Fitting a nanobody to the loops of an SRPBCC protein

How do you grip a surface made mostly of loops, where glycines and prolines leave few side chains to pair with? That is the problem posed by this site on an SRPBCC family protein from Pseudomonadota. A binder has exposed backbone to work with, along with a scattering of charges and the side of a helix.

The target sequence: MTTVNVSETVAASADDVWRIISDFGGVEPNEMIAGCTVDGEGVGAVRTITLNGGGEIIESLESHDNSAQVFSYAIINDCPLPVKNYLSTVKVSDDGNGGATVDWSSTFEAAGAPEDTVVDLIKGVYKGGIARVRSKLGL

The starting nanobody (VHH): QVQLQESGGGLVQAGGSLRLSCAASGSKARIGKITWYRQAPGKQREWVATMPTAILLLYASSVEGRFTLSRDNAKNTVYLQMNSLKPEDTAVYYCNLRQNGVDYWGQGTQVTVSS

This is the structural model for those sequences.
Amino acid sequence: MTTVNVSETVAASADDVWRIISDFGGVEPNEMIAGCTVDGEGVGAVRTITLNGGGEIIESLESHDNSAQVFSYAIINDCPLPVKNYLSTVKVSDDGNGGATVDWSSTFEAAGAPEDTVVDLIKGVYKGGIARVRSKLGL
Amino acid sequence: QVQLQESGGGLVQAGGSLRLSCAASGSKARIGKITWYRQAPGKQREWVATMPTAILLLYASSVEGRFTLSRDNAKNTVYLQMNSLKPEDTAVYYCNLRQNGVDYWGQGTQVTVSS
């Protein structure tokens, strides 16, 4: 079992960061992502992320706690990424200085590429996701 | 039901180039997650490159910058362009297709790089 953890600060309040990052269907198109649709609301909602270059990542919202500012999600299809049994947790907390800390972590099994290559890939995905949060906040 | 056929191997001098092909055929064969491995005599099979999507490309550090993946969906074929070949690239190259949780393997193609 492989574990990834990315922790970064954002120069905005935890509430503002949480509002953006916890929007399960709020995945925006970019160079890798063609689009995202979501079916349902709250725990058990399923988002389908369509990739540029082919394939889909289908994820279920496994837990969501607005007061603790934490949610978790799992990949539920045989997706293109070289992972199996993927479960991720995103936590936002006050950094004590008017900003926020985003802790984005996951557990999975690397499949079809070496563990360290997959770790670097997943870290890049999380760093990209946090960069998009900053962008939406004008940072 | 799915068969994989590697081709494009051969003998080449150091610094040369080869293009390997991995063609998928058979009932319901579709290109999905393609991975290239290689095995030199007396050594363990090693990972070379993985193509999870047409634009997400992952390479072993030993080949990054020299090898390039591409695909032709109409032909159900993935290519491995190998440039600046070195004697240590000498191996049998295998492609693997993972489809619906099942792994399919080709029989391999020999690449020999002379110094």

Nothing here was tested at the bench: the structures and all effects on binding come from a model. Each mutant is built on the baseline, the best design so far, and compared with it. Numbering runs sequentially along each chain, with no antibody scheme, and residues belong to the nanobody unless marked as the target's.

What does A54T+L56W do in CDR2? A54 shares a backbone hydrogen bond with target G53, and L56 rests against target L121 on the helix.

Prediction: Binding is reduced, and the baseline stays. The model cannot place this mutant reliably. Both side chains grow, so crowding is plausible, but neither can be singled out.

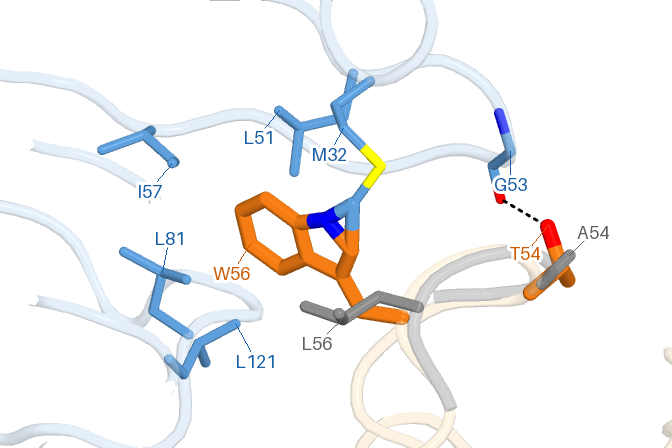
A54T+L56W near target M32, G53 and L121, with old side chains in gray, new ones in orange and target residues in blue. These views use one predicted model apiece and draw its polar contacts as dashes; the description keeps to bonds found in a majority of the models.

What about L56A, which trims the leucine touching target L121 to a methyl group?

Prediction: This is expected to reduce affinity sharply. No dependable binding mode emerges, perhaps because alanine is too short to maintain the hydrophobic contact.

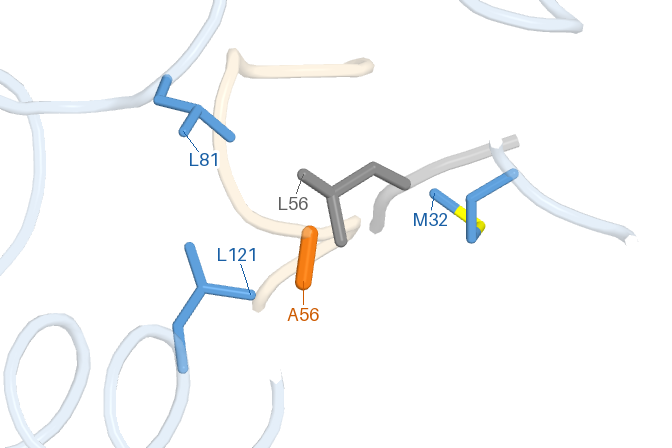
L56A, overlaid on the baseline pose, with target M32, L81 and L121.

How does L56F+G101A fare? L56 meets target L121, while the backbone of G101 in CDR3 hydrogen-bonds to target D78.

Prediction: Binding drops steeply, and the complex is again uncertain. G101A may share the blame, but all three replacements of L56 appear in weaker mutants, suggesting that leucine's size and shape suit this spot.

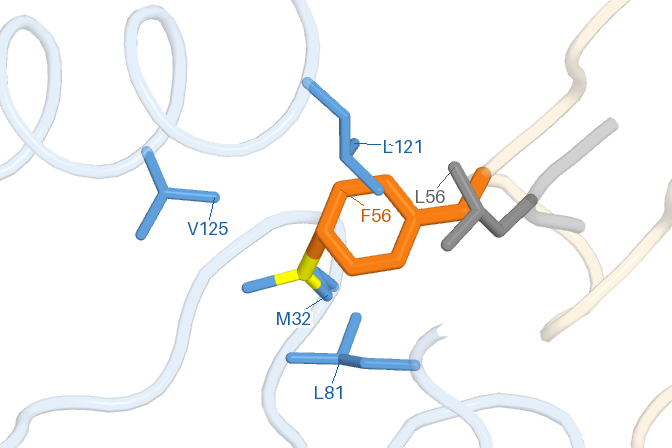
The L56F mutation beside target M32, L81, L121 and V125.

What happens with T53P, at a CDR2 threonine that lies against target P80?

Prediction: The mutation is predicted to diminish binding greatly, leaving no trustworthy pose. Proline restricts the backbone and has no amide hydrogen, which could upset the neighboring bond between A54 and target G53.

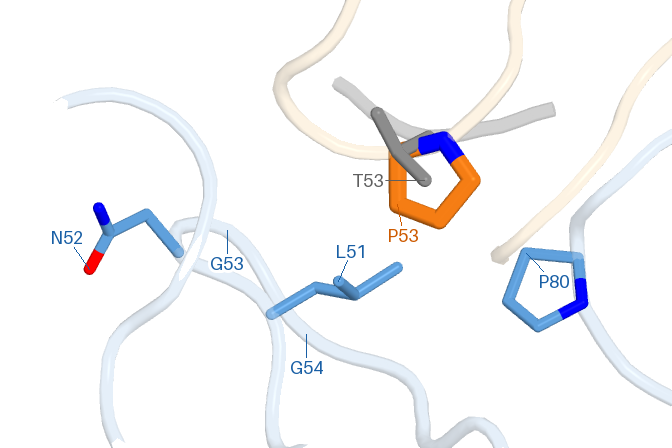
T53P among target L51, N52, G53, G54 and P80.

What does R98N do in CDR3, where the arginine sits near another positive charge, target K84?

Prediction: Binding is improved, and R98N enters the baseline. N98 makes no lasting contact with the target, and I55 loses touch with target G53. The gain may come from relieving repulsion that, in this setting, nothing offsets.

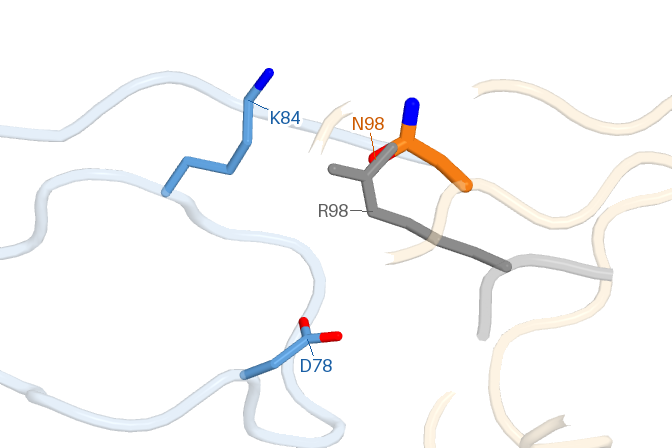
R98N with target D78 and K84.

And T53N? In the current baseline, T53 only grazes target L51 and P80.

Prediction: This is expected to enhance affinity, so it is carried forward. N53 settles against target G53 and G54 and hydrogen-bonds to the backbone of the latter. A54 and I55 re-engage target G53 and P52 meets target P80, although R71 loses its bond to target G53. Glycines leave their backbone accessible, which probably suits a small amide.

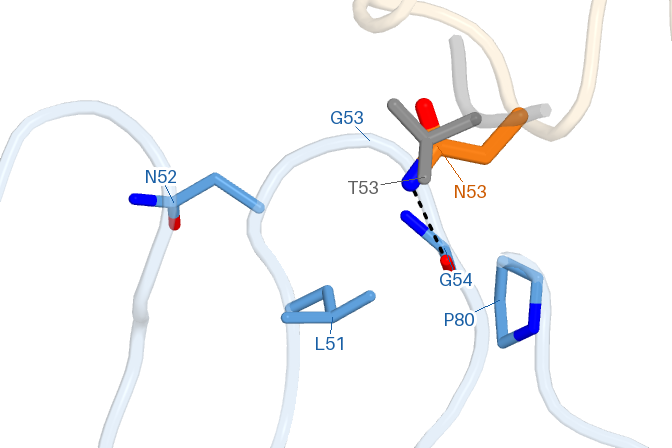
T53N alongside target N52, G53, G54 and P80.

Does Q99E matter, given that this CDR3 glutamine just brushes target D78?

Prediction: Binding is essentially unchanged, and Q99 stays. The glutamate makes equally little contact, so the position seems too peripheral for its charge to count.

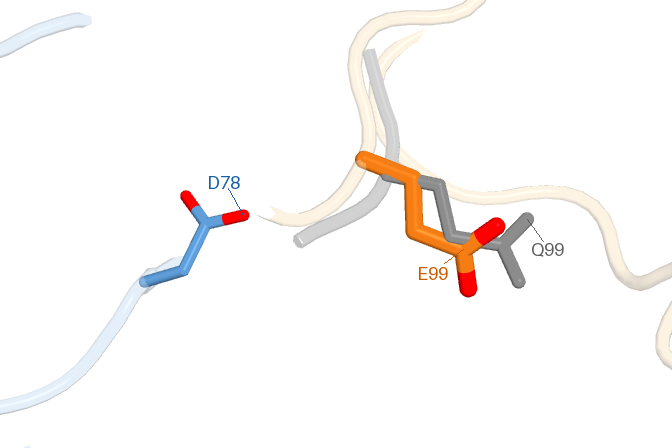
Q99E near target D78.

What comes of T50Y+L58F in CDR2? T50 hydrogen-bonds to the backbone of target G112, and L58 leans on target T117.

Prediction: The pair is expected to reduce affinity substantially. Y50 bonds to the backbone of target P80 and touches target P82, G112 and A113, while F58 reaches target T117 and L121. W47 gains a bond to target G112, but T35 loses its own, and L56 parts from target L121. The rings may create contacts by displacing better ones.

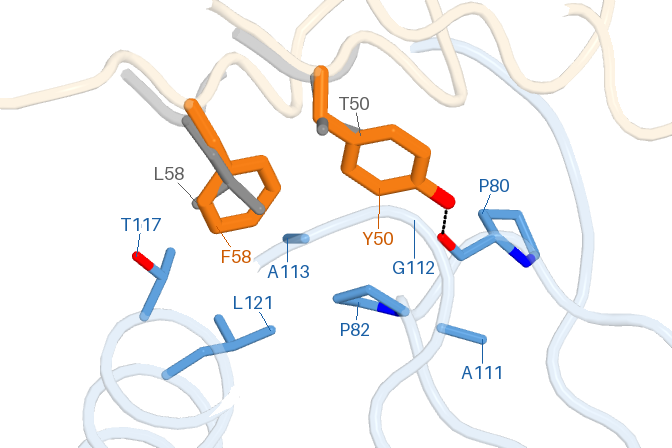
T50Y+L58F with target P80, P82, G112, A113, T117 and L121.

What if N98D puts a negative charge where the asparagine skims target D78?

Prediction: Affinity holds about level, so the baseline keeps N98. D98 forms a salt bridge with target K84 but also sits near the negative target D78. Attraction and repulsion plausibly cancel.

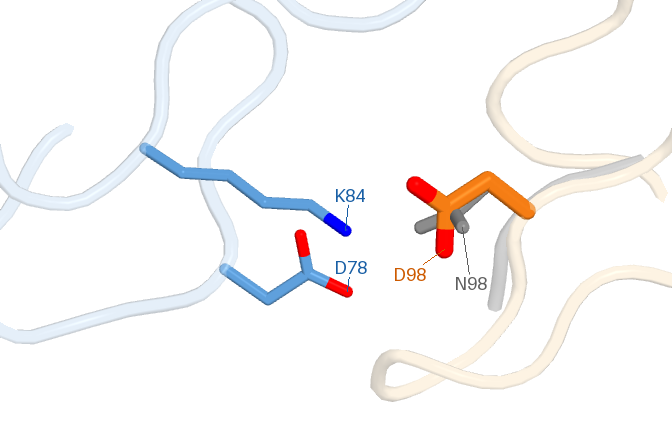
N98D with target D78 and K84.

How about K33S+N53R? In CDR1, K33 hydrogen-bonds to the backbone of target C79 and L81 and lies against target P80. N53 holds target G53 and G54.

Prediction: Binding is much reduced, with no reliable structure to inspect. Serine probably cannot reach as far as lysine, and arginine may be too large for the glycine loop. Either could be responsible.

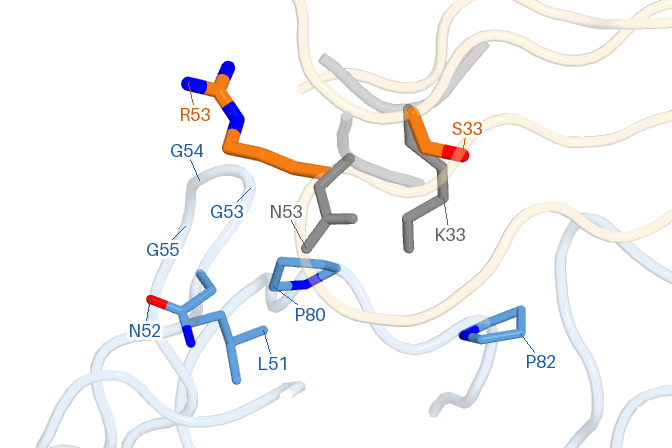
K33S+N53R, overlaid on the baseline pose, with target G53, G54, P80 and P82.

What does K33T+N100D do? It replaces the same lysine on the target's C79 to L81 stretch, plus a CDR3 asparagine whose backbone bonds to target D78.

Prediction: A large loss of binding is expected, and the model finds no convincing pose. Threonine is also short, and D100 could be repelled by target D78, but the two effects cannot be separated.

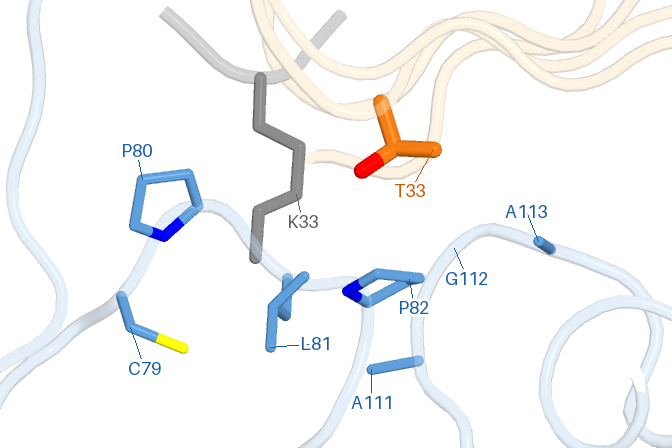
The K33T mutation near target C79, P80, L81 and P82.

What about T35A, which removes a CDR1 hydroxyl that hydrogen-bonds to the backbone of target G112?

Prediction: The mutation is predicted to boost binding and joins the baseline. A35 makes only glancing contact with target G112. The contacts do not explain the gain.

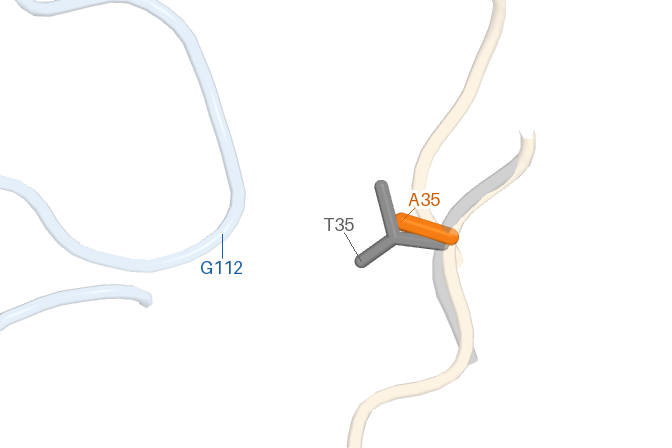
T35A next to target G112.

How does K33R+N98R fare? K33 now forms a salt bridge with target D78, bonds to the backbone of target C79 and touches target P80. N98 has no persistent partner.

Prediction: Binding is improved, and both mutations are kept. R33 bonds to the backbone of target L81 and lies along target P82, while R98 takes over the salt bridge to target D78. The backbone bond to that aspartate passes from N100 to G101. Arginine at 98 was unfavorable earlier, but it now has an acidic partner, possibly because residue 33 has moved aside.

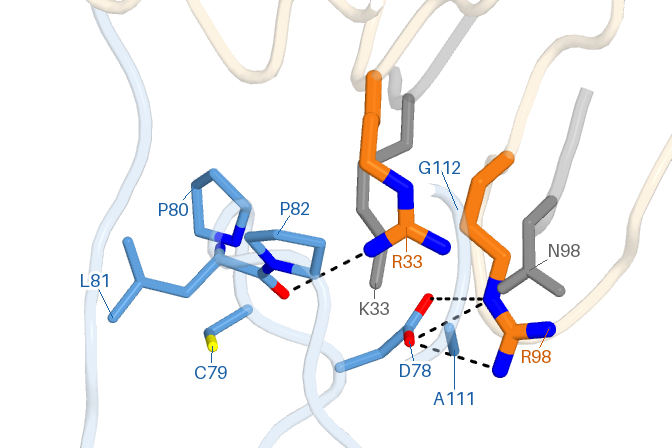
K33R+N98R with target D78, C79, P80, L81 and P82.

What does G101N do to the glycine whose backbone bonds to target D78?

Prediction: It is expected to reduce affinity, and G101 stays. N101 retains the bond, N100 gains one to target D78, and L56 picks up target M32. These contacts give no clear reason for the loss.

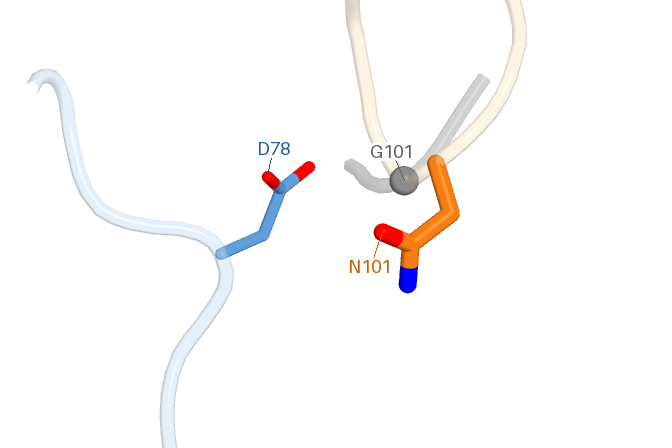
G101N beside target D78.

Is R98K equivalent to the arginine that forms a salt bridge with target D78?

Prediction: Binding falls sharply despite the conserved charge. K98 has no stable contact, and R30 and R33 pair with target D78 instead. G101 loses its bond there, and N53 loosens from target N52 and G54. Arginine's longer reach and broad guanidinium group probably hold this arrangement together.

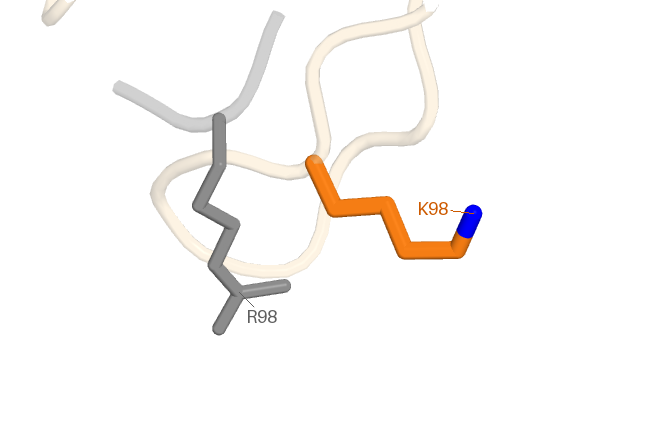
R98K, with the earlier binder overlaid on the new pose and no target residue near enough to show.

What happens if N53T restores the original threonine? N53 currently bonds to the backbone of target N52 and G54 and nestles against target G53 and G54.

Prediction: Binding is reduced, so N53 remains. T53 touches target G53 and P80 without those hydrogen bonds, and I55 slips off target G53. This supports the idea that the amide suits this loop.

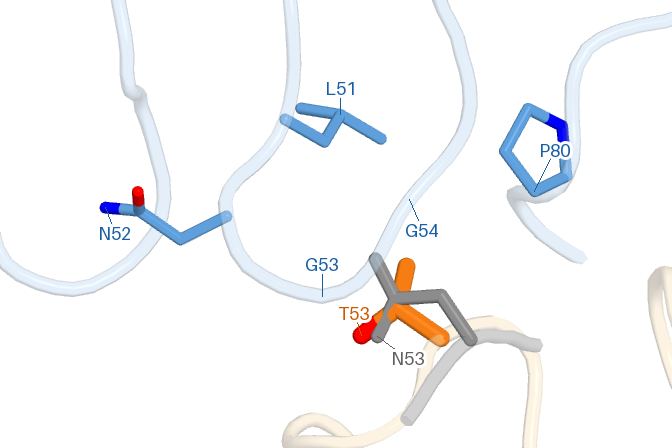
N53T with target N52, G53, G54 and P80.

What about T50H+R98K? T50 bonds to the backbone of target G112, and R98 pairs with target D78.

Prediction: The combination is predicted to diminish binding severely. H50 touches target G112 without the bond, and K98 again cedes target D78 to R30 and R33. R33 switches from target L81 to C79, W47 leaves target T117, and G101 loses its bond. R98K alone causes a large drop, so histidine's share is unclear.

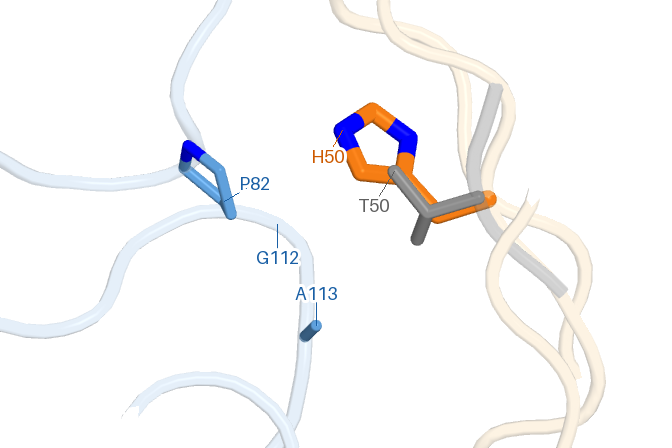
The T50H mutation near target P82, G112 and A113.

What does P52V+G101Y do? P52 in CDR2 rests on target P80, and G101 bonds through its backbone to target D78.

Prediction: The pair is expected to enhance affinity and becomes the baseline. V52 contacts both target P80 and L81. Y101 keeps the backbone bond, adds one to the backbone of target D78, and lies across target N77 and D78, while W47 loses target T117. Broader coverage of this loop may explain the gain, though neither mutation was tried alone.

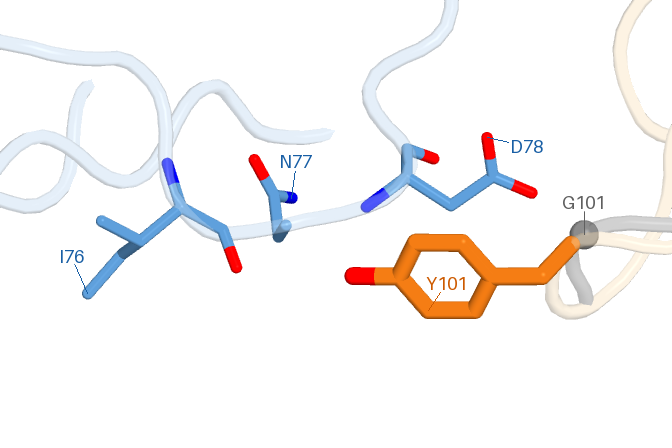
The G101Y mutation with target I76, N77 and D78.

This last baseline is the best design overall. It carries K33R+T35A+P52V+T53N+G101Y, has a confidently modelled interface, and is predicted to bind far better than the start.

The final sequence: QVQLQESGGGLVQAGGSLRLSCAASGSKARIGRIAWYRQAPGKQREWVATMVNAILLLYASSVEGRFTLSRDNAKNTVYLQMNSLKPEDTAVYYCNLRQNYVDYWGQGTQVTVSS

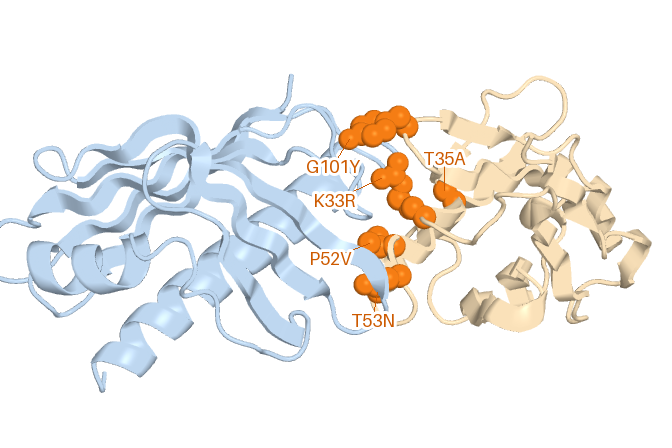
The final complex, with the target in pale blue, the nanobody in pale orange and side chains that differ from the start as orange spheres.

So what does this target want? The predictions favor a binder that follows its exposed backbone and gives target D78 a well-placed partner. Along the target's N77 to P82 loop, that means a long, basic side chain at 33, with arginine at 98 making the salt bridge. Valine at 52 and tyrosine at 101 are favored as a pair. At the target's glycine loop, the preference is for asparagine at 53, supported by A54 and I55. L56 and L58 cover the target's helix, while W47 and T50 meet its G112 to P114 stretch, with a small alanine preferred at 35.

The predictions argue against shrinking L56, proline at 53, lysine at 98 and asparagine at 101. Rings at 50, 56 and 58 and short side chains at 33 also look unfavorable, though they were only tried alongside other mutations. Charge at 98 has to be judged in context, because it sits near both target D78 and K84, and arginine there is favored only when it makes the salt bridge.